Student: A histidine on a strand of our target, the HutD protein from Gordonia westfalica, meets both a strand and a helix of this 63-residue minibinder.

The target sequence: MSTMTHRVTRLRDIAETPWRNGAGRTRRIATVGGDDGPDWTLSLANIDATGPFSTFDGLERVALVVGADPLILTVDGDARHLDSLDRVRFAGESVVDATLTRGPTMLLNLMVRRDAGTGELTLQHTHGDAVLDAVEGAAWVLLSGSLTVGGETLAPFDTLSLEQGRLDVSGDSVLARVTIRAPYSTPTVRN

The starting binder: MKNILLTQDFNGKKVTLQVDDDKYEKEFDSDEDMDAFVKRFLELVAKGLTADEIVDELFPDDA

Predicted starting complex, target first:
């Protein structure tokens, strides 16, 4: 189990779950956590129509627009205009409405239980050869371009994960790097 | 040839360019200025500049 250096999760292998209100669809890329429910989740949402988001008590959310078309998120009455690759952080308890102004789009969502840590989404750009690294775990979602690791080529929205160490990759890509900064870190918990 | 990785940290409004073992950083007053810097990086890559030439263009005081 812990002998693998990296893992590739293919978007095409992840089941799509329609939202109850019909306004979107979600694929859950990663779910990490203990027996009492996840510490954090990473998901890709297709937003098909204007409508509300669900609330998630006790979670903090970081969202990145990964579709080409823009999105207005109204968070507790405060409208935020988001173009592609814009990001927003808000409480899971917030009342959120999404408004589509040009057409359907996509949102990469990181939701983290507040007592489990702080989630970070950063953008990374590779050109040719690059080294990706992780200290306490990282995931990279391919947003555009191409990336090859260990003879395996990723397609858009495939996800590379690494628990620790360095990984040689190649390609011209835009990646969303996902990390969780723990408020308390115990190495034995991570095994 | 050389390893190139650019990281865009939205919380700090900071870009880090790593070329092999060397790191170059720049902080920005706004997301718009940071995005424009990253766009310039991508333009230089598209023109076929080497890693060293990109560093000279984007970080002239540090190169």
């Amino acid at each position: 189990m812990s002998t693998m250096t990296h893992r590739v999760t293919r978007l095409r292998d992840i089941a799509e779950t329609p939202w109850r209100n019909g306004a979107g669809r979600t694929r859950r890329i990663a779910t990490v956590g203990g027996d009492d429910g996840p510490d954090w989740t990473l998901s890709l949402a297709n937003i098909d129509a204007t409508g509300p988001f669900s609330t998630f008590d006790g979670l903090e959310r970081v969202a990145l627009v990964v579709g080409a078309d823009p999105l207005i998120l109204t968070v507790d009455g405060d409208a935020r205009h988001l173009d592609s690759l814009d990001r927003v952080r808000f409480a899971g308890e917030s009342v959120v409405d999404a408004t589509l102004t040009r057409g359907p789009t996509m949102l990469l969502n990181l939701m983290v239980r507040r007592d489990a840590g702080t989630g970070e989404l950063t953008l990374q750009h590779t050109h040719g050869d690059a080294v990706l690294d992780a200290v306490e775990g990282a995931a990279w979602v391919l947003l555009s371009g191409s990336l090859t690791v260990g003879g395996e080529t990723l397609a858009p929205f495939d996800t590379l994960s690494l628990e620790q160490g360095r990984l040689d990759v190649s390609g011209d890509s835009v990646l969303a790097r996902v990390t969780i900064r723990a408020p308390y870190s115990t190495p034995t918990v991570r095994n | 040839m050389k390893n190139i990785l650019l990281t865009q940290d939205f919380n700090g409004k900071k870009v880090t360019l790593q070329v092999d073992d060397d790191k170059y950083e720049k902080e920005f007053d706004s997301d718009e200025d940071m995005d424009a810097f990253v766009k310039r990086f991508l333009e230089l890559v598209a023109k076929g500049l080497t890693a060293d030439e990109i560093v000279d263009e984007l970080f002239p005081d540090d190169a």

Tutor: That is HutD's His125. Every structure here, and every verdict on whether binding rises, falls or holds, is computed rather than measured.

Student: The binder's Asn3 rests against HutD's Asp129 and Ala130, and its Asn11 hydrogen-bonds to HutD's Glu120. On the binder's helix, Leu42 contacts the target's His125, which Phe41 only grazes. What does Asn3Glu + Asn11Ala + Phe41Leu + Leu42Asp do to the strength of the complex?

Tutor: It is predicted to weaken it greatly. Glu3 keeps the old contacts but sits near HutD's negative Asp168, and Ala11 loses the hydrogen bond. Leu41 touches the target's His127, and Asp42 hydrogen-bonds to it. Charge repulsion and lost nonpolar contact may both contribute.

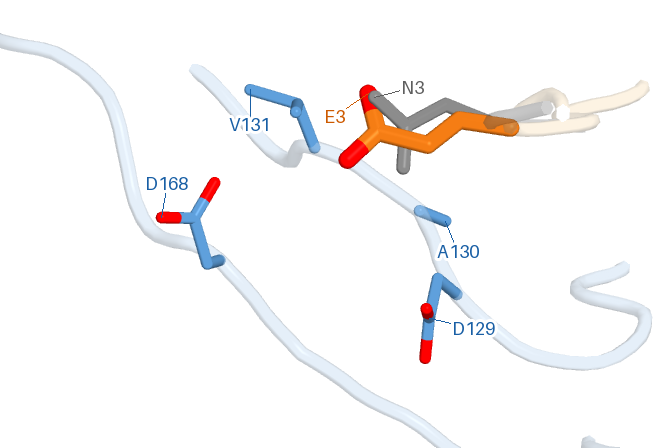
Asn3Glu near HutD's Asp129, Ala130 and Asp168, with the old side chain gray, the new one orange and target residues blue. The close-ups each come from a single predicted structure, whose polar contacts are dashed; only those that persist from model to model count as bonds in the text.

Student: Val45, on the binder's helix, leans on HutD's His127. Does Val45Tyr improve affinity?

Tutor: No, predicted affinity drops. Tyr45 still meets that histidine, while the binder's Asn11 loses its bond to HutD's Glu120. The larger ring may fit less comfortably, though the local contacts don't show why.

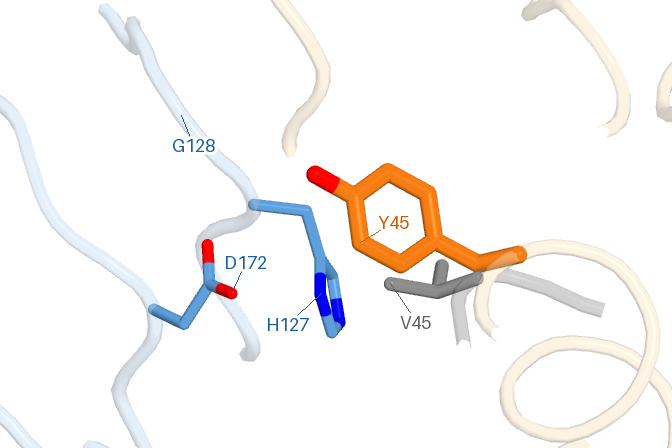
Val45Tyr with HutD's His127, Gly128 and Asp172.

Student: Leu5, on the binder's first strand, lies against HutD's Gln124 and Leu132, and loop residue Phe10 against HutD's Arg87, Thr122 and Leu123. The binder's Leu42 and Val45 touch the target's His125 and His127, respectively. Rate Leu5Arg + Phe10Tyr + Leu42Val + Val45Phe.

Tutor: Very harmful to predicted binding. No reliable bound arrangement emerges, so the new contacts are unknown, and no single substitution can be blamed.

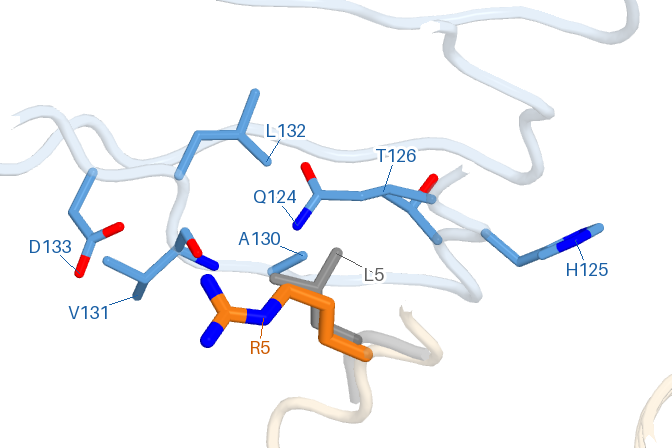
Leu5Arg laid onto the earlier design's pose, near HutD's Gln124 and Leu132.

Student: The starting design is still the incumbent, then, with Asn3 beside HutD's Asp129 and Ala130. What does Asn3Lys do to the complex?

Tutor: It strengthens it in the model, and this mutant becomes the incumbent. Lys3 lies along the target's Asp129 and Val131 and forms a salt bridge with its Asp168, although the binder's Phe10 loses touch with HutD's Thr122. A long, positive side chain probably suits this acidic neighbourhood, where glutamate meets a like charge.

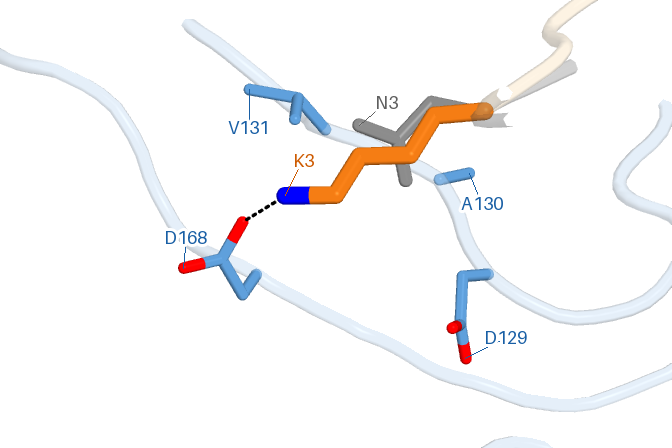
Asn3Lys with HutD's Asp129, Val131 and Asp168.

Student: Besides that bridge from Lys3, the binder has Leu6 touching HutD's His125 and pairing with its backbone, Asp9 on HutD's Thr122, and Phe10 on HutD's Arg87 and Leu123. Tell me whether Lys3Arg + Leu6Gly + Asp9Gln + Phe10Tyr improves affinity.

Tutor: No, computed affinity falls sharply, and the binder's placement is too uncertain to read contacts from. Glycine may loosen the pairing strand, but its effect isn't isolated.

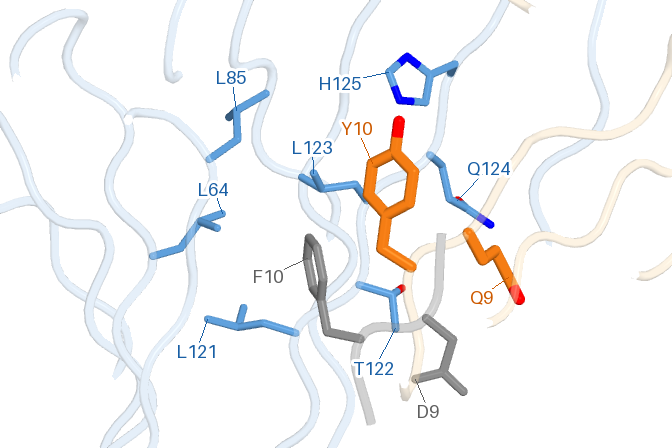
Phe10Tyr and Asp9Gln superimposed on the earlier design's pose, near HutD's Leu64, Thr122 and Leu123.

Student: Rate Leu5His alone, replacing the leucine that sits against HutD's Gln124 and Leu132.

Tutor: Strongly harmful, the prediction says. His5 hydrogen-bonds to the target's Gln124 but leaves its Leu132, and the binder shifts. Its Asp35 gains a salt bridge with HutD's Arg87, but Lys3 loses its own bridge and Ile4 its backbone bond to HutD's Asp129. The leucine's nonpolar contact probably helps hold this end of the strand in place.

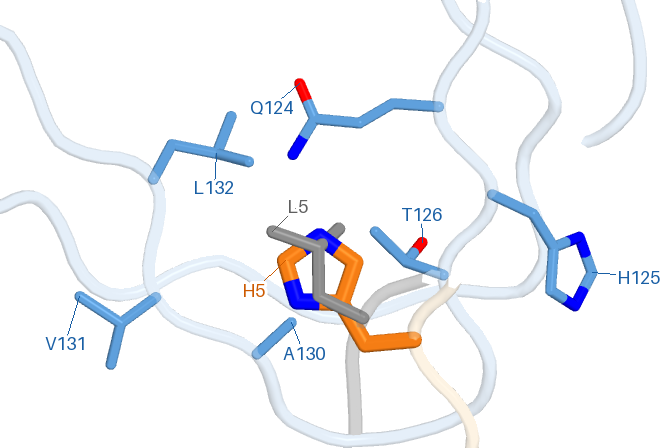
Leu5His with HutD's Gln124 and Leu132.

Student: The incumbent's Lys3, Leu5, Leu6 and Asp9 have partners including HutD's Asp168, Leu132, His125 and Thr122, respectively. How does Lys3His + Leu5His + Leu6His + Asp9His affect the complex?

Tutor: It is expected to weaken it severely, and no trustworthy pose results. That agrees with Leu5His alone. Histidine, being mostly uncharged at neutral pH, is also likely a poor stand-in for lysine.

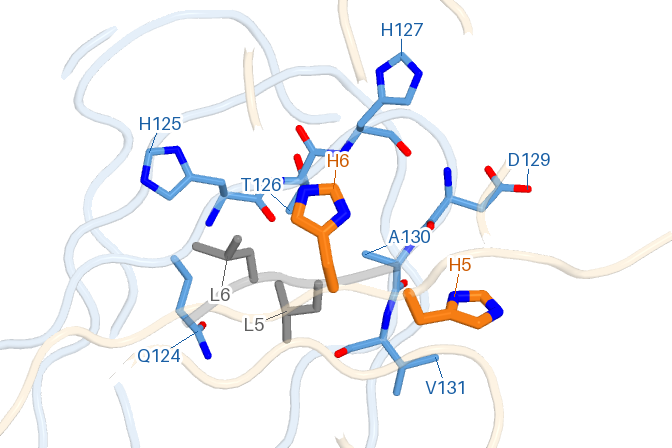
Leu5His and Leu6His laid onto the earlier design's pose, near HutD's Gln124 and His125.

Student: The binder's Leu6 meets HutD's His125 through both packing and backbone pairing. Is affinity any better with Leu6Asp?

Tutor: No, modelled affinity is far lower. Asp6 loses both interactions and only brushes the target's Gln124. The binder moves, picking up contacts with HutD's Leu123 and Arg87 while giving up the Lys3 bridge and the Ile4 backbone bond. Aspartate is short, charged and a poor strand former, which may undo the pairing.

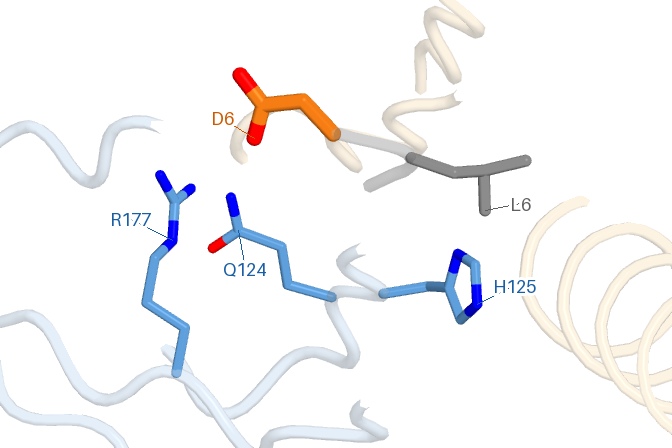
Leu6Asp with HutD's Gln124, His125 and Arg177.

Student: Back at the binder's leucine beside HutD's Gln124 and Leu132, how would you rate Leu5Lys?

Tutor: Very damaging to computed binding. Lys5 gives up both contacts and hydrogen-bonds to the backbone of the target's Val131. As with histidine, a new hydrogen bond apparently cannot repay the lost hydrophobic fit.

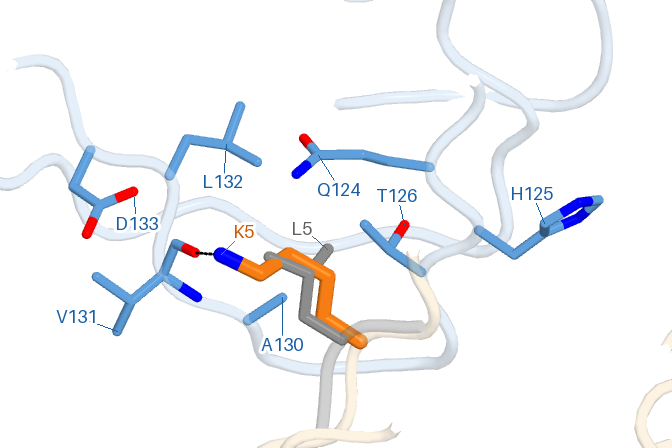
Leu5Lys with HutD's Gln124, Val131 and Leu132.

Student: In the incumbent, Ile4 touches HutD's His127 and pairs with the backbone of its Asp129. The binder's Gln8 pairs with and touches HutD's Leu123, Asn11 now hydrogen-bonds to HutD's Arg87, and Ala63 has no lasting contact. What does Ile4Met + Gln8Lys + Asn11Asp + Ala63Val do to the complex?

Tutor: It is predicted to strengthen it, so all four join Lys3 in the incumbent. Asp11 forms salt bridges with the target's Arg87 and Arg89. Met4 keeps only the backbone bond, Lys8 preserves glutamine's contacts, and Val63 stays unengaged. The binder's Phe10 also gains HutD's Leu121 and Thr122, and its Leu42 regains HutD's His125. An acid facing two arginines is a plausible explanation, but no mutant tests it alone.

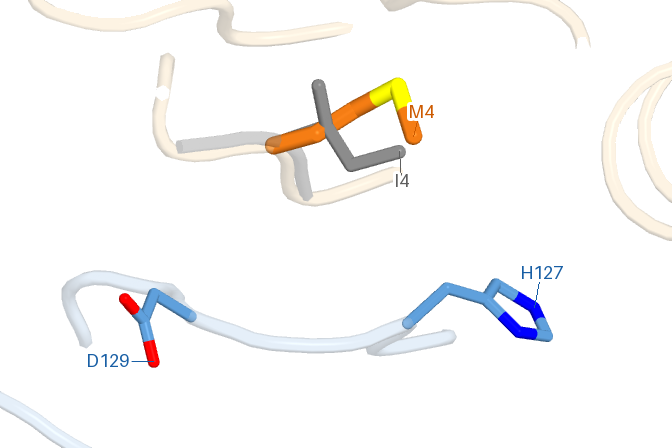
Ile4Met with HutD's His127 and Asp129.

Student: With the binder's Leu42 resting on HutD's His125, does Leu42Pro raise affinity?

Tutor: No, expected affinity declines. Pro42 makes no steady contact, though neighbouring Phe41 now meets that histidine. Proline removes the leucine's reach and may also distort the helix.

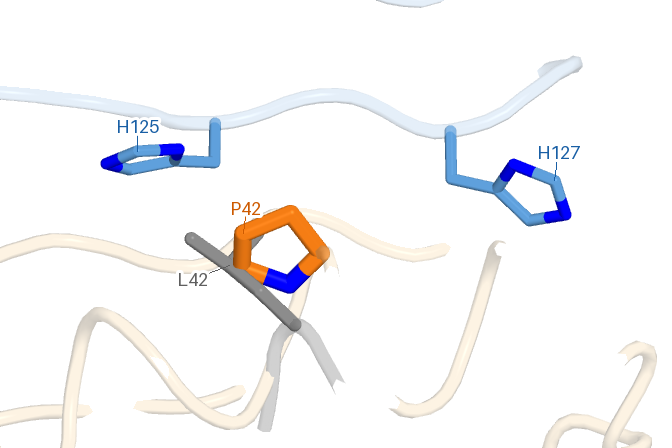
Leu42Pro with HutD's His125 and His127.

Student: The binder's Leu6 and Leu42 contact HutD's His125, its Lys8 contacts HutD's Leu123, and Lys26, on its third strand, has no stable partner. Rate Leu6Phe + Lys8Phe + Lys26Gln + Leu42Arg.

Tutor: Highly unfavorable for modelled binding. Those contacts persist, Phe8 adds one with the target's His125, and Gln26 stays free, but the binder's Phe10 loses HutD's Leu121 and Thr122. Crowding around the histidine is possible, though the contacts hardly explain so large a drop.

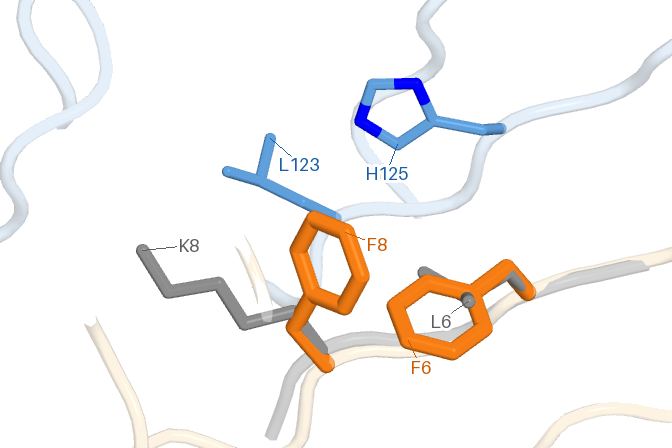
Lys8Phe and Leu6Phe with HutD's Leu123 and His125.

Student: Lys14, on the binder's second strand, makes no consistent target contact. What does Lys14Ile do to the complex?

Tutor: Nothing notable is predicted, and the incumbent stays. Ile14 doesn't engage HutD either, which probably explains it.

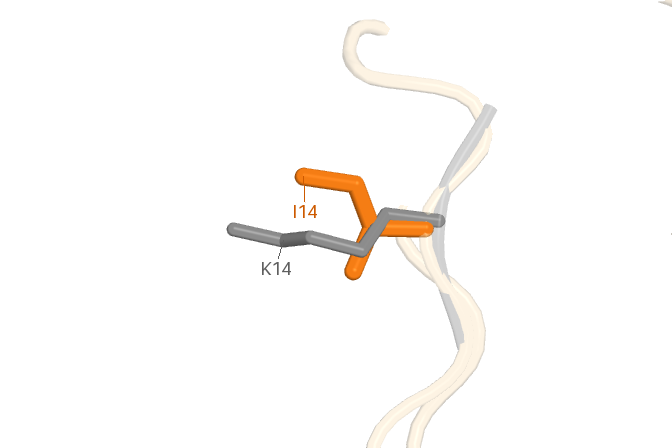
Lys14Ile, with no target residue close enough to draw.

Student: The binder's Asp9 now only skims HutD's Thr122. Can you tell me whether Asp9Asn improves affinity?

Tutor: No, computed affinity is about level, so Asp9 stays. Asparagine makes the same faint contact, suggesting that the charge matters little here.

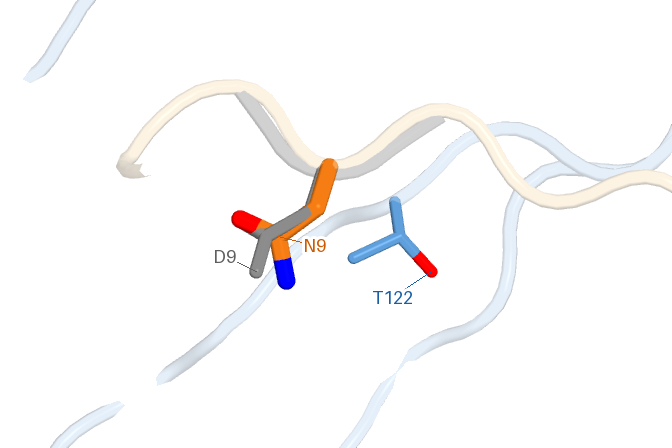
Asp9Asn with HutD's Thr122.

Student: The incumbent's Lys3 bridges to HutD's Asp168, its Leu6 and Leu42 press on HutD's His125, and its Lys8 lies against HutD's Leu123. Rate Lys3Gln + Leu6Met + Lys8Asn + Leu42Gln.

Tutor: Very harmful, by prediction. Gln3 loses the salt bridge, while Met6 and Asn8 keep their backbone bonds but lose their packing. Gln42 touches and hydrogen-bonds to the target's His125, apparently too little to offset the combined losses.

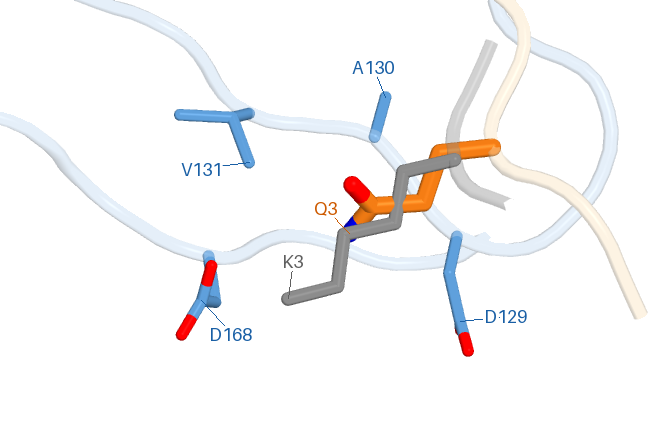
Lys3Gln with HutD's Asp129, Ala130 and Asp168.

Student: Which design comes out best overall?

Tutor: The one carrying Asn3Lys + Ile4Met + Gln8Lys + Asn11Asp + Ala63Val. It is predicted to bind far better than the start, with a confidently modelled interface.

Its sequence: MKKMLLTKDFDGKKVTLQVDDDKYEKEFDSDEDMDAFVKRFLELVAKGLTADEIVDELFPDDV

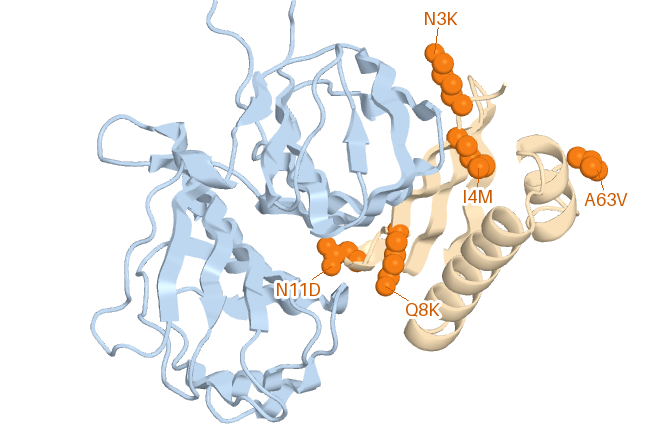
The whole final complex, with HutD pale blue, the binder pale orange and side chains that differ from the start as orange spheres.

Student: What does this target want from a binder?

Tutor: The predictions favor a binder strand whose residues 4, 6 and 8 pair with the backbone of HutD's Asp129, His125 and Leu123. They favor leucine at binder positions 5 and 6, against the target's Leu132 and His125. Complementary charges flank the strand: Lys3 for HutD's Asp168 and, less certainly, Asp11 for HutD's Arg87 and Arg89.

The binder's Phe10 covers a largely nonpolar patch including HutD's Leu64, Leu121 and Leu123, though it is never varied alone. The binder's helix adds nonpolar contacts, with Val38 and Leu42 on the target's His125, and Phe41 and Val45 on its His127. The predictions argue against polar or charged replacements for the two strand leucines, proline at binder position 42 and a bulky tyrosine at 45.